The target was the DUF3168 domain-containing protein from Novosphingobium sp. 9U.

Target sequence: MMFDQALILRLKTLCRNVYLNEAPERYSLPCVIVSRIDVDPTIDLDGWDGTATSIYRIDTYAASAKDARALAVKIMADFKQWRDPSFQALDPAGITDVLDKTTVKKLYSTRMTWQVFGPLI

Starting nanobody, numbered sequentially along the chain: DVQLVESGGGLVQAGGSLGLSCAASGTISDLNLMGWYRQAPGKQREMVATSNRDGETIYADSAKGRFTISRDNAKNTVYLQMNSLKPEDTAVYYCNYLGWISDDTKRNYWGQGTQVTVSS

This is the structural model for those sequences.
């Protein structure tokens, strides 16, 4: 899937630390964690055409809520301008501020949900 | 502002190899992408290969296995090694730079292009 690689490379122009699915044991802040949480292949009477609607979660993490949200807004602004052959549509679907209290350090995050339409393969 | 200087294009026989280089100068940020796009006559410009400073790469399907992108970060230079060239690889190849030029401005820059012609 070319979109996953394109997404990681694009996010790394916005934040040095970008991780797929989970942060490593020794992560640095700020960081971005990316997950594909759903894939809905496009099916019609002729079968699958190779495209899908995919849902990605993109979470920004920082030591303050202000900084986590600022990074998320920066990503949103960048994605509004982003054009690439790996997708036909890239749309925000939800934004939530989250405080993670389960770690030794408090982690503030802004969780974004993005809908991506384009080639799956 | 960023300036890009491409070199290395030319005429080559099918099955041959050719290397391209692109040097970036000016306001170079740490968080940038450099890469190669190409445009054949009558076709839209397409991505060939892209790399960040850490050497993470993406290739178009048409380039995988034949082309290799690499970078020399000390010289802010990106290279494209093209092997097993085919006539359909004939195009103008453009260097691309995407990066921050200030705290809040990120821009795409394009080279002027270098012609690659693959004869049968």
């Amino acid at each position: 899937m070319m979109f996953d690689q394109a997404l990681i490379l694009r996010l790394k122009t916005l934040c040095r630390n970008v991780y797929l699915n989970e942060a490593p044991e020794r992560y640095s802040l700020p960081c971005v964690i990316v997950s594909r949480i759903d894939v809905d292949p496009t099916i019609d009477l002729d079968g699958w055409d190779g495209t899908a609607t995919s849902i990605y979660r993109i979470d920004t993490y920082a030591a303050s809520a202000k900084d986590a949200r600022a990074l998320a807004v920066k990503i949103m602004a960048d994605f509004k301008q982003w054009r690439d052959p790996s997708f036909q549509a890239l749309d925000p679907a939800g934004i939530t501020d989250v405080l993670d209290k389960t770690t030794v350090k408090k982690l503030y995050s802004t969780r974004m949900t993005w809908q991506v339409f384009g080639p799956l393969i | 502002d960023v300036q890009l200087v491409e070199s290395g294009g030319g005429l080559v026989q099918a099955g041959g190899s050719l290397g391209l280089s692109c040097a970036a100068s000016g306001t170079i940020s740490d968080l940038n992408l450099m890469g190669w796009y190409r445009q054949a006559p009558g076709k839209q410009r397409e991505m060939v290969a892209t790399s960040n400073r850490d050497g993470e790469t993406i290739y178009a399907d048409s380039a995988k296995g034949r082309f290799t992108i690499s970078r020399d970060n000390a010289k802010n230079t990106v290279y494209l090694q093209m092997n097993s060239l085919k006539p359909e690889d004939t195009a103008v190849y453009y260097c691309n730079y995407l990066g921050w030029i200030s705290d809040d401005t990120k821009r795409n820059y394009w080279g002027q292009g270098t012609q690659v012609t693959v004869s049968s």

All structures and binding outcomes described here were predicted by computation, and none was measured.

The first candidate carried L98→S and R107→H, both in the nanobody's CDR3. Our calculations indicated that the pair favored complex formation relative to the starting design. L98 had only grazed target R10, whereas the small, polar serine hydrogen-bonded to it. R107 had lacked a steady partner, whereas the histidine lay against target D78 and hydrogen-bonded to it.

Elsewhere, framework Y37 gained contacts with target D84 and P85, while binder L33, N52 and I58 lost their packing against target T13, L9 and M2, respectively. The new hydrogen bonds probably outweighed these losses, though neither substitution could be credited alone. This candidate became the baseline, the design on which further substitutions were made and judged.

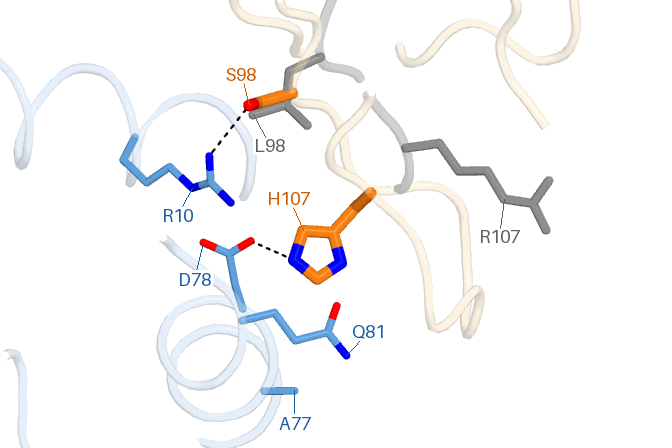
L98→S and R107→H beside target R10, A77, D78 and Q81, with old side chains in gray, new ones in orange and target residues in blue. Here and below, any dashes link polar atoms that lie close in one sampled model; the discussion ignores those that don't recur across predictions.

With I58→F in CDR2 and the reversion H107→R in place, the binder was predicted to underperform the baseline. The phenylalanine touched target Q5 and L9, just as isoleucine had. The arginine formed a salt bridge with target D78 and a hydrogen bond to T13, but brought its positive charge close to target R10, which lost its hydrogen bond to binder S98. That disturbance may have cost more than the salt bridge returned. Neither substitution was kept.

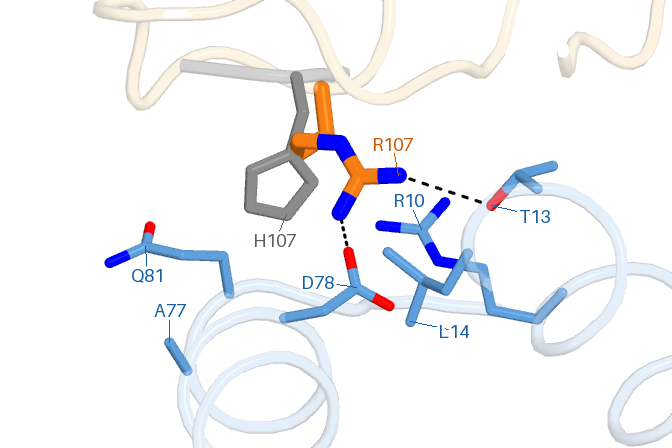
H107→R among target R10, T13, L14, A77, D78 and Q81.

The computed effect of S98→R on binding was strongly negative. The serine had hydrogen-bonded to target R10, but the variant could not be placed reliably on the target. A long, positive side chain facing another arginine would plausibly suffer both crowding and repulsion.

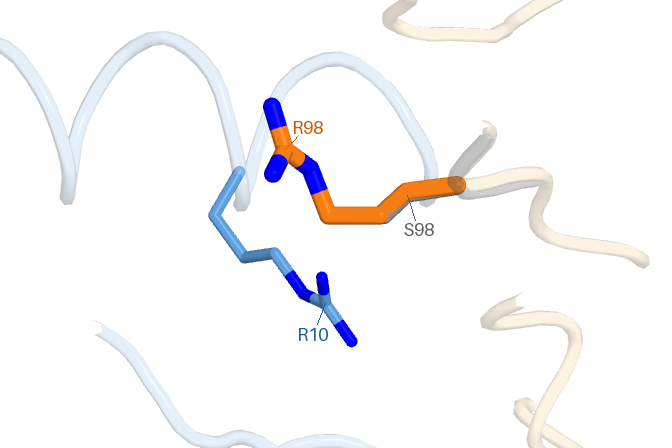
S98→R beside target R10, with the variant laid onto the baseline pose.

When N108→D was introduced into CDR3, predicted binding improved greatly. The asparagine had made only glancing contact with target R10, whereas aspartate, nearly identical in size but negatively charged, formed a salt bridge with it. This attraction appeared to outweigh the nearby like charge of target D78. The candidate became the new baseline.

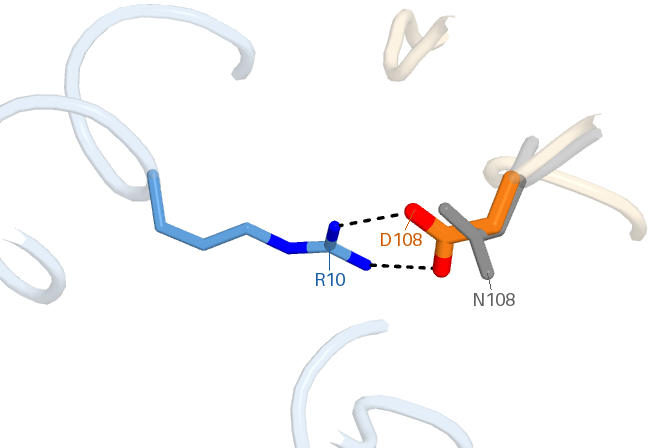
N108→D beside target R10.

Our calculations indicated that S98→R combined with T105→S, also in CDR3, strongly disfavored complex formation. Binder T105 had scarcely reached target Q81, and no dependable pose emerged to show what its replacement did. Since S98→R had already been damaging alone, giving up the serine's hydrogen bond to target R10 for a bulky cation was the likelier cause.

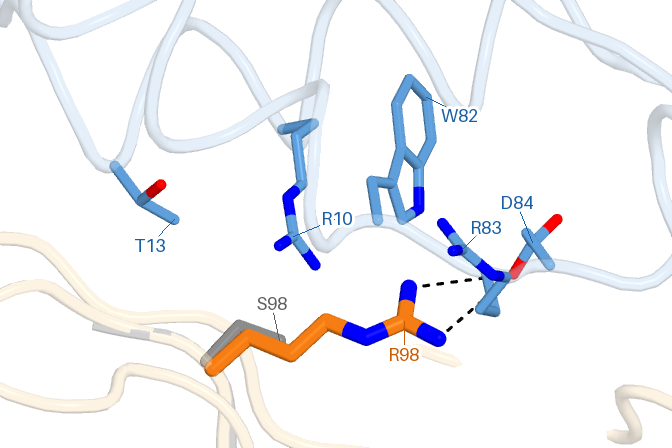
S98→R with target R10, T13, W82, R83 and D84.

With S98→F and the adjacent G99→N in place, the modelled binder fell far short of the baseline. No convincing bound arrangement was found. A phenylalanine side chain could not reproduce the hydrogen bond to target R10, and asparagine added bulk where glycine had just brushed target T13. Either change might have disrupted the fit of CDR3.

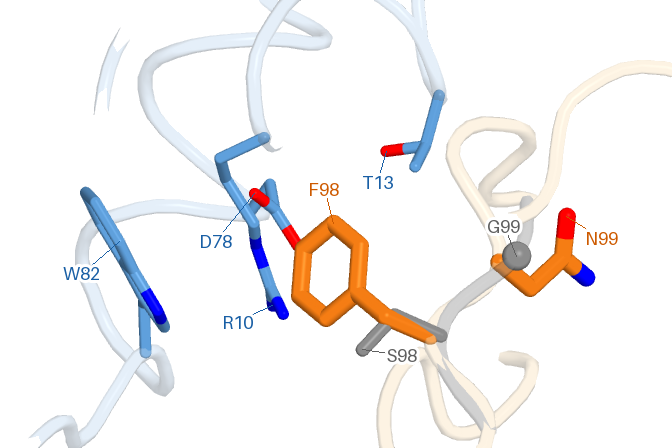
S98→F and G99→N laid onto the baseline pose, with target R10, T13, D78 and W82.

The predicted effect of pairing E56→L in CDR2 with S98→N was sharply negative. Binder E56 had rested against target L9 and K12 and formed a salt bridge with the lysine, which leucine could not do. Asparagine remained polar but may have been too large for the serine's place beside target R10. The pose was too uncertain to support either explanation over the other.

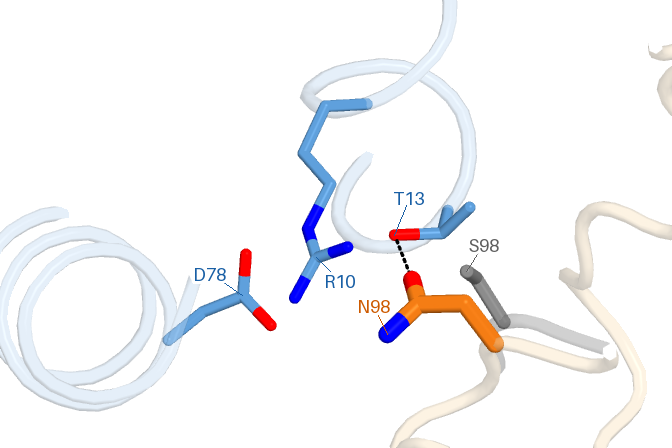
S98→N with target R10, T13 and D78.

When L33→I in CDR1 and K106→R in CDR3 were introduced, computed binding weakened greatly. The isoleucine kept leucine's contact with target L9 and added T13. K106 had only skimmed target Q81 in the baseline, whereas the arginine hydrogen-bonded to target T13, formed a salt bridge with D78 and pressed against the like-charged R10.

Binder D54 gained a salt bridge with target R16, but S98 lost its hydrogen bond to target R10, and framework Y37 lost its hold on target D84 and P85. As with H107→R, an arginine reaching for target D78 seemed to displace more useful interactions, although in neither candidate was it the only substitution.

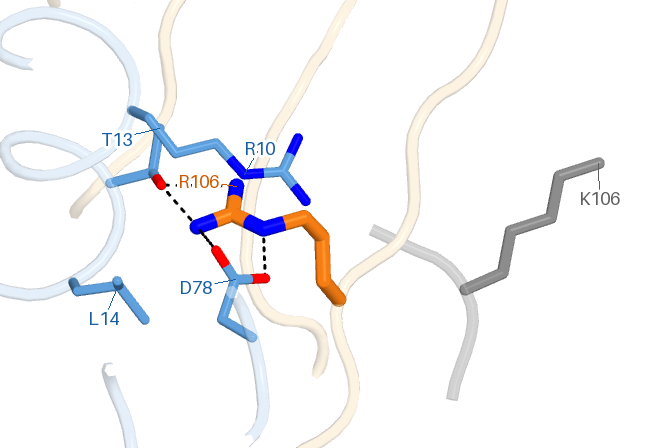
K106→R near target R10, T13, L14 and D78, with the baseline binder laid onto the new pose.

Our calculations indicated that L31→I in CDR1 heavily disfavored complex formation. The leucine had nestled against target T13, C15 and R16, but its isomer yielded no trustworthy pose. Isoleucine branches closer to the backbone and may have fitted this surface or the loop poorly, though there were no reliable new contacts to confirm it.

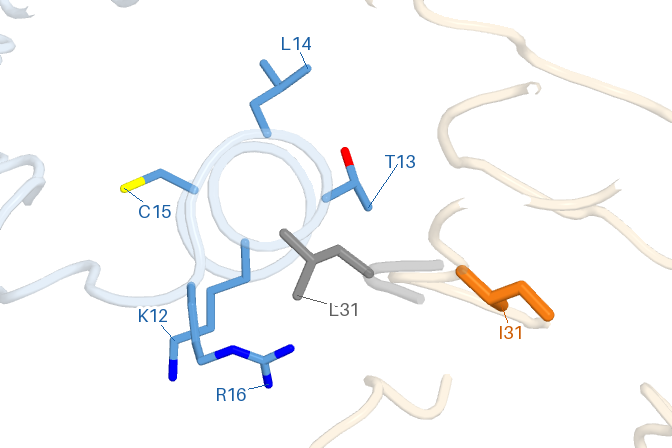
L31→I laid onto the baseline pose, beside target K12, T13, L14, C15 and R16.

With D108→E in place, the binder was predicted to trail the baseline. Glutamate preserved the salt bridge with target R10 and even avoided aspartate's close approach to target D78, so the contacts did not explain the loss. The longer, more flexible side chain may have been costlier to hold in position. Aspartate was retained.

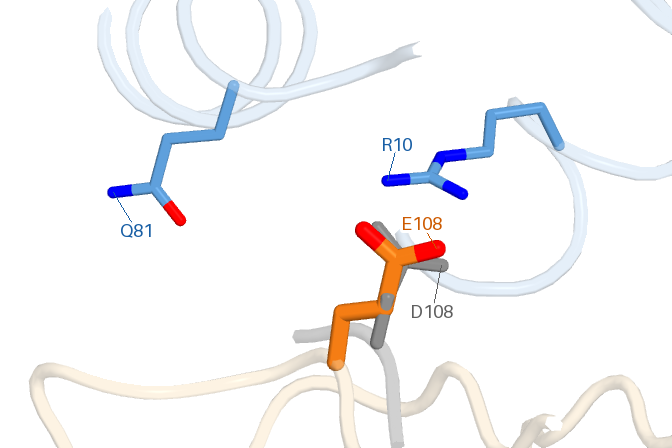
D108→E beside target R10 and Q81.

The modelled effect of L33→I together with D108→W was strongly negative. Binder L33 had packed against target L9 and D108 had paired with target R10, but the variant found no well-defined placement. Exchanging the carboxylate for a large neutral ring ruled out that salt bridge and probably contributed, although the isoleucine could also have done harm.

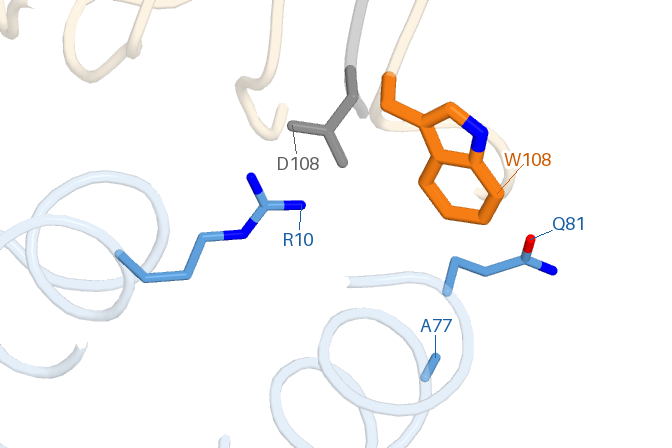
D108→W with target R10, A77 and Q81.

When H107→N was introduced, expected binding dropped steeply. Histidine had supplied both packing and a hydrogen bond at target D78, and the variant's position on the target was unresolved. Because asparagine can also form hydrogen bonds, the result suggested that the ring's reach and shape mattered beyond its polarity.

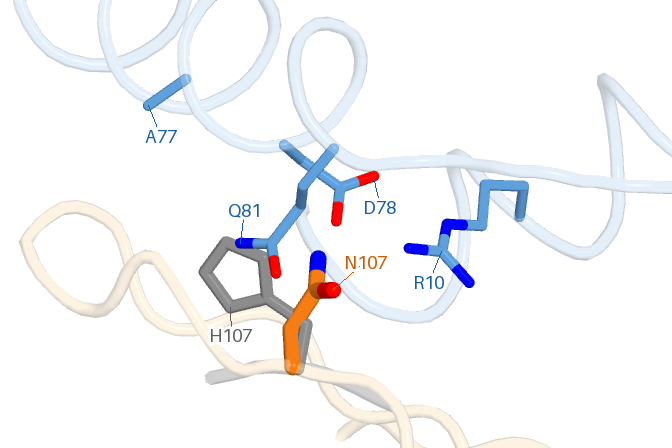
H107→N laid onto the baseline pose, with target R10, A77, D78 and Q81.

Our calculations indicated that D54→Q in CDR2, together with S98→W, strongly disfavored complex formation. The binder adopted a different pose. Position 54 exchanged a faint contact with target R16 for an equally faint one with Q5. In place of the serine's bond to target R10, tryptophan lay against target I8, K12 and L20 and hydrogen-bonded to the backbone of V18. The large ring probably could not fit the original arrangement, and its new contacts did not appear to compensate.

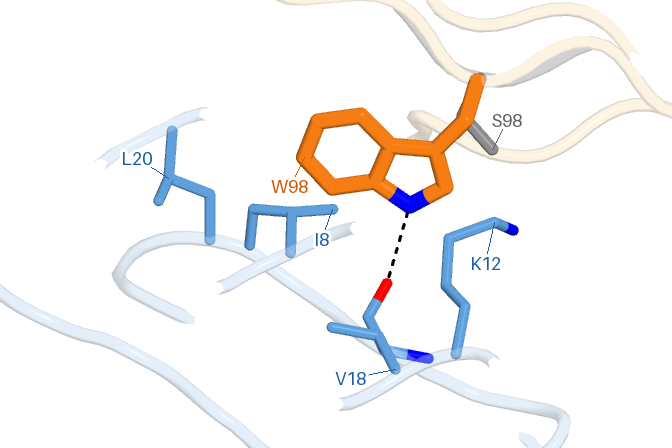
S98→W near target I8, K12, V18 and L20, with the baseline binder laid onto the new pose.

With D30→S in CDR1, the binder was predicted to roughly match the baseline. Both side chains made only marginal contact with target R16, suggesting that the charge at this peripheral position contributed little. The substitution was not carried forward.

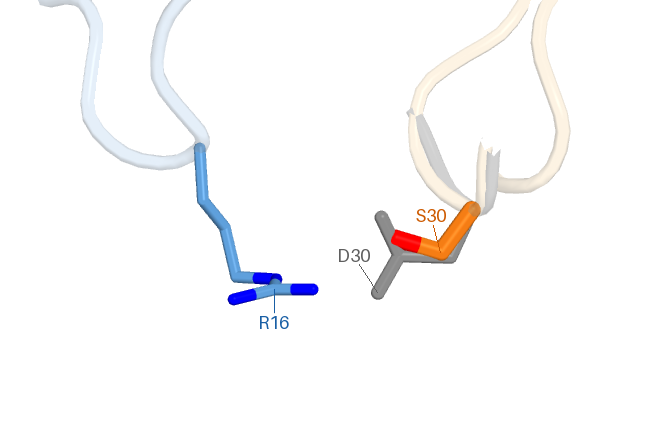
D30→S beside target R16.

The computed effect of E56→D and I58→L, both in CDR2, was positive. The shorter aspartate gave up packing against target K12 but kept the salt bridge to it and the contact with target L9. Leucine retained isoleucine's contacts with target Q5 and L9 and also reached M2, while binder D54 gained a salt bridge with target R16. The loop seemed to fit better with its chemistry preserved, though the two contributions could not be separated. Both substitutions were kept.

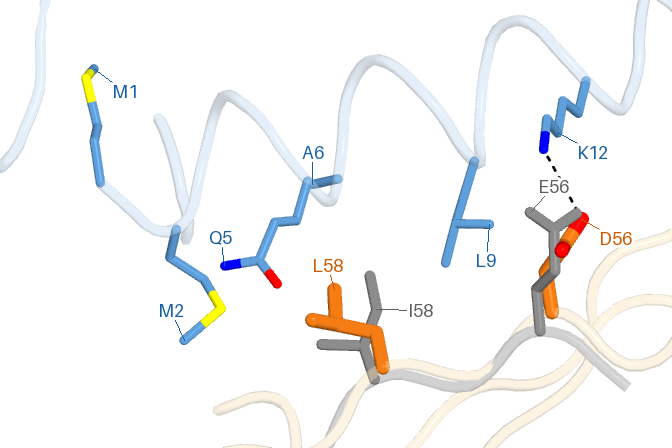
I58→L and E56→D with target M1, M2, Q5, A6, L9 and K12.

That candidate was the best overall. It carried E56→D, I58→L, L98→S, R107→H and N108→D, had a confidently modelled interface, and was predicted to bind far better than the starting nanobody.

Final sequence: DVQLVESGGGLVQAGGSLGLSCAASGTISDLNLMGWYRQAPGKQREMVATSNRDGDTLYADSAKGRFTISRDNAKNTVYLQMNSLKPEDTAVYYCNYSGWISDDTKHDYWGQGTQVTVSS

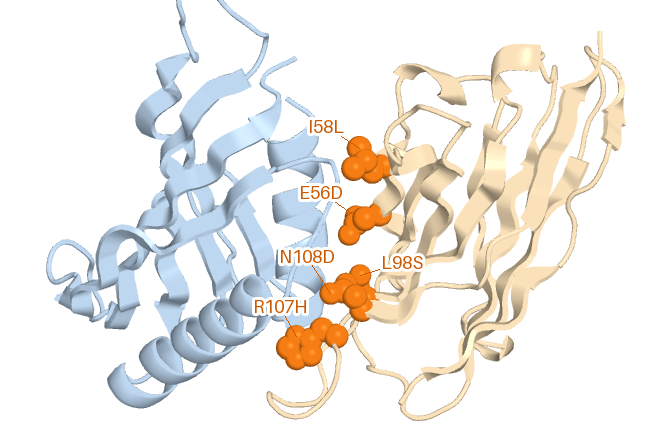
The whole final complex, with the target in pale blue, the binder in pale orange and side chains that differ from the start as orange spheres.

Taken together, the predictions favored a binder whose CDR3 complemented the target's helical residues R10 and D78. Target R10 was best served by a small hydrogen-bonding serine at binder position 98 and a short acidic side chain at 108, where aspartate surpassed both asparagine and glutamate. Target D78 was best met by histidine at 107, which also engaged target Q81.

Around this polar center, the favored design placed leucine at 31 against target T13, C15 and R16, and leucines at 33 and 58 against the target helix bearing L9. Its aspartates at 54 and 56 paired with target R16 and K12, respectively. Binder W100 covered target L14 and K74, framework Y37 met target D84 and P85, and framework M47 touched target M2, although these three binder positions were never varied.

The predictions argued against larger side chains at binder position 98, isoleucine at 31, removal of the negative charge at 108 and, less conclusively, arginines at 106 or 107 that approached target R10. Added contacts tended to be favored only when the hydrogen bond between binder S98 and target R10 remained intact.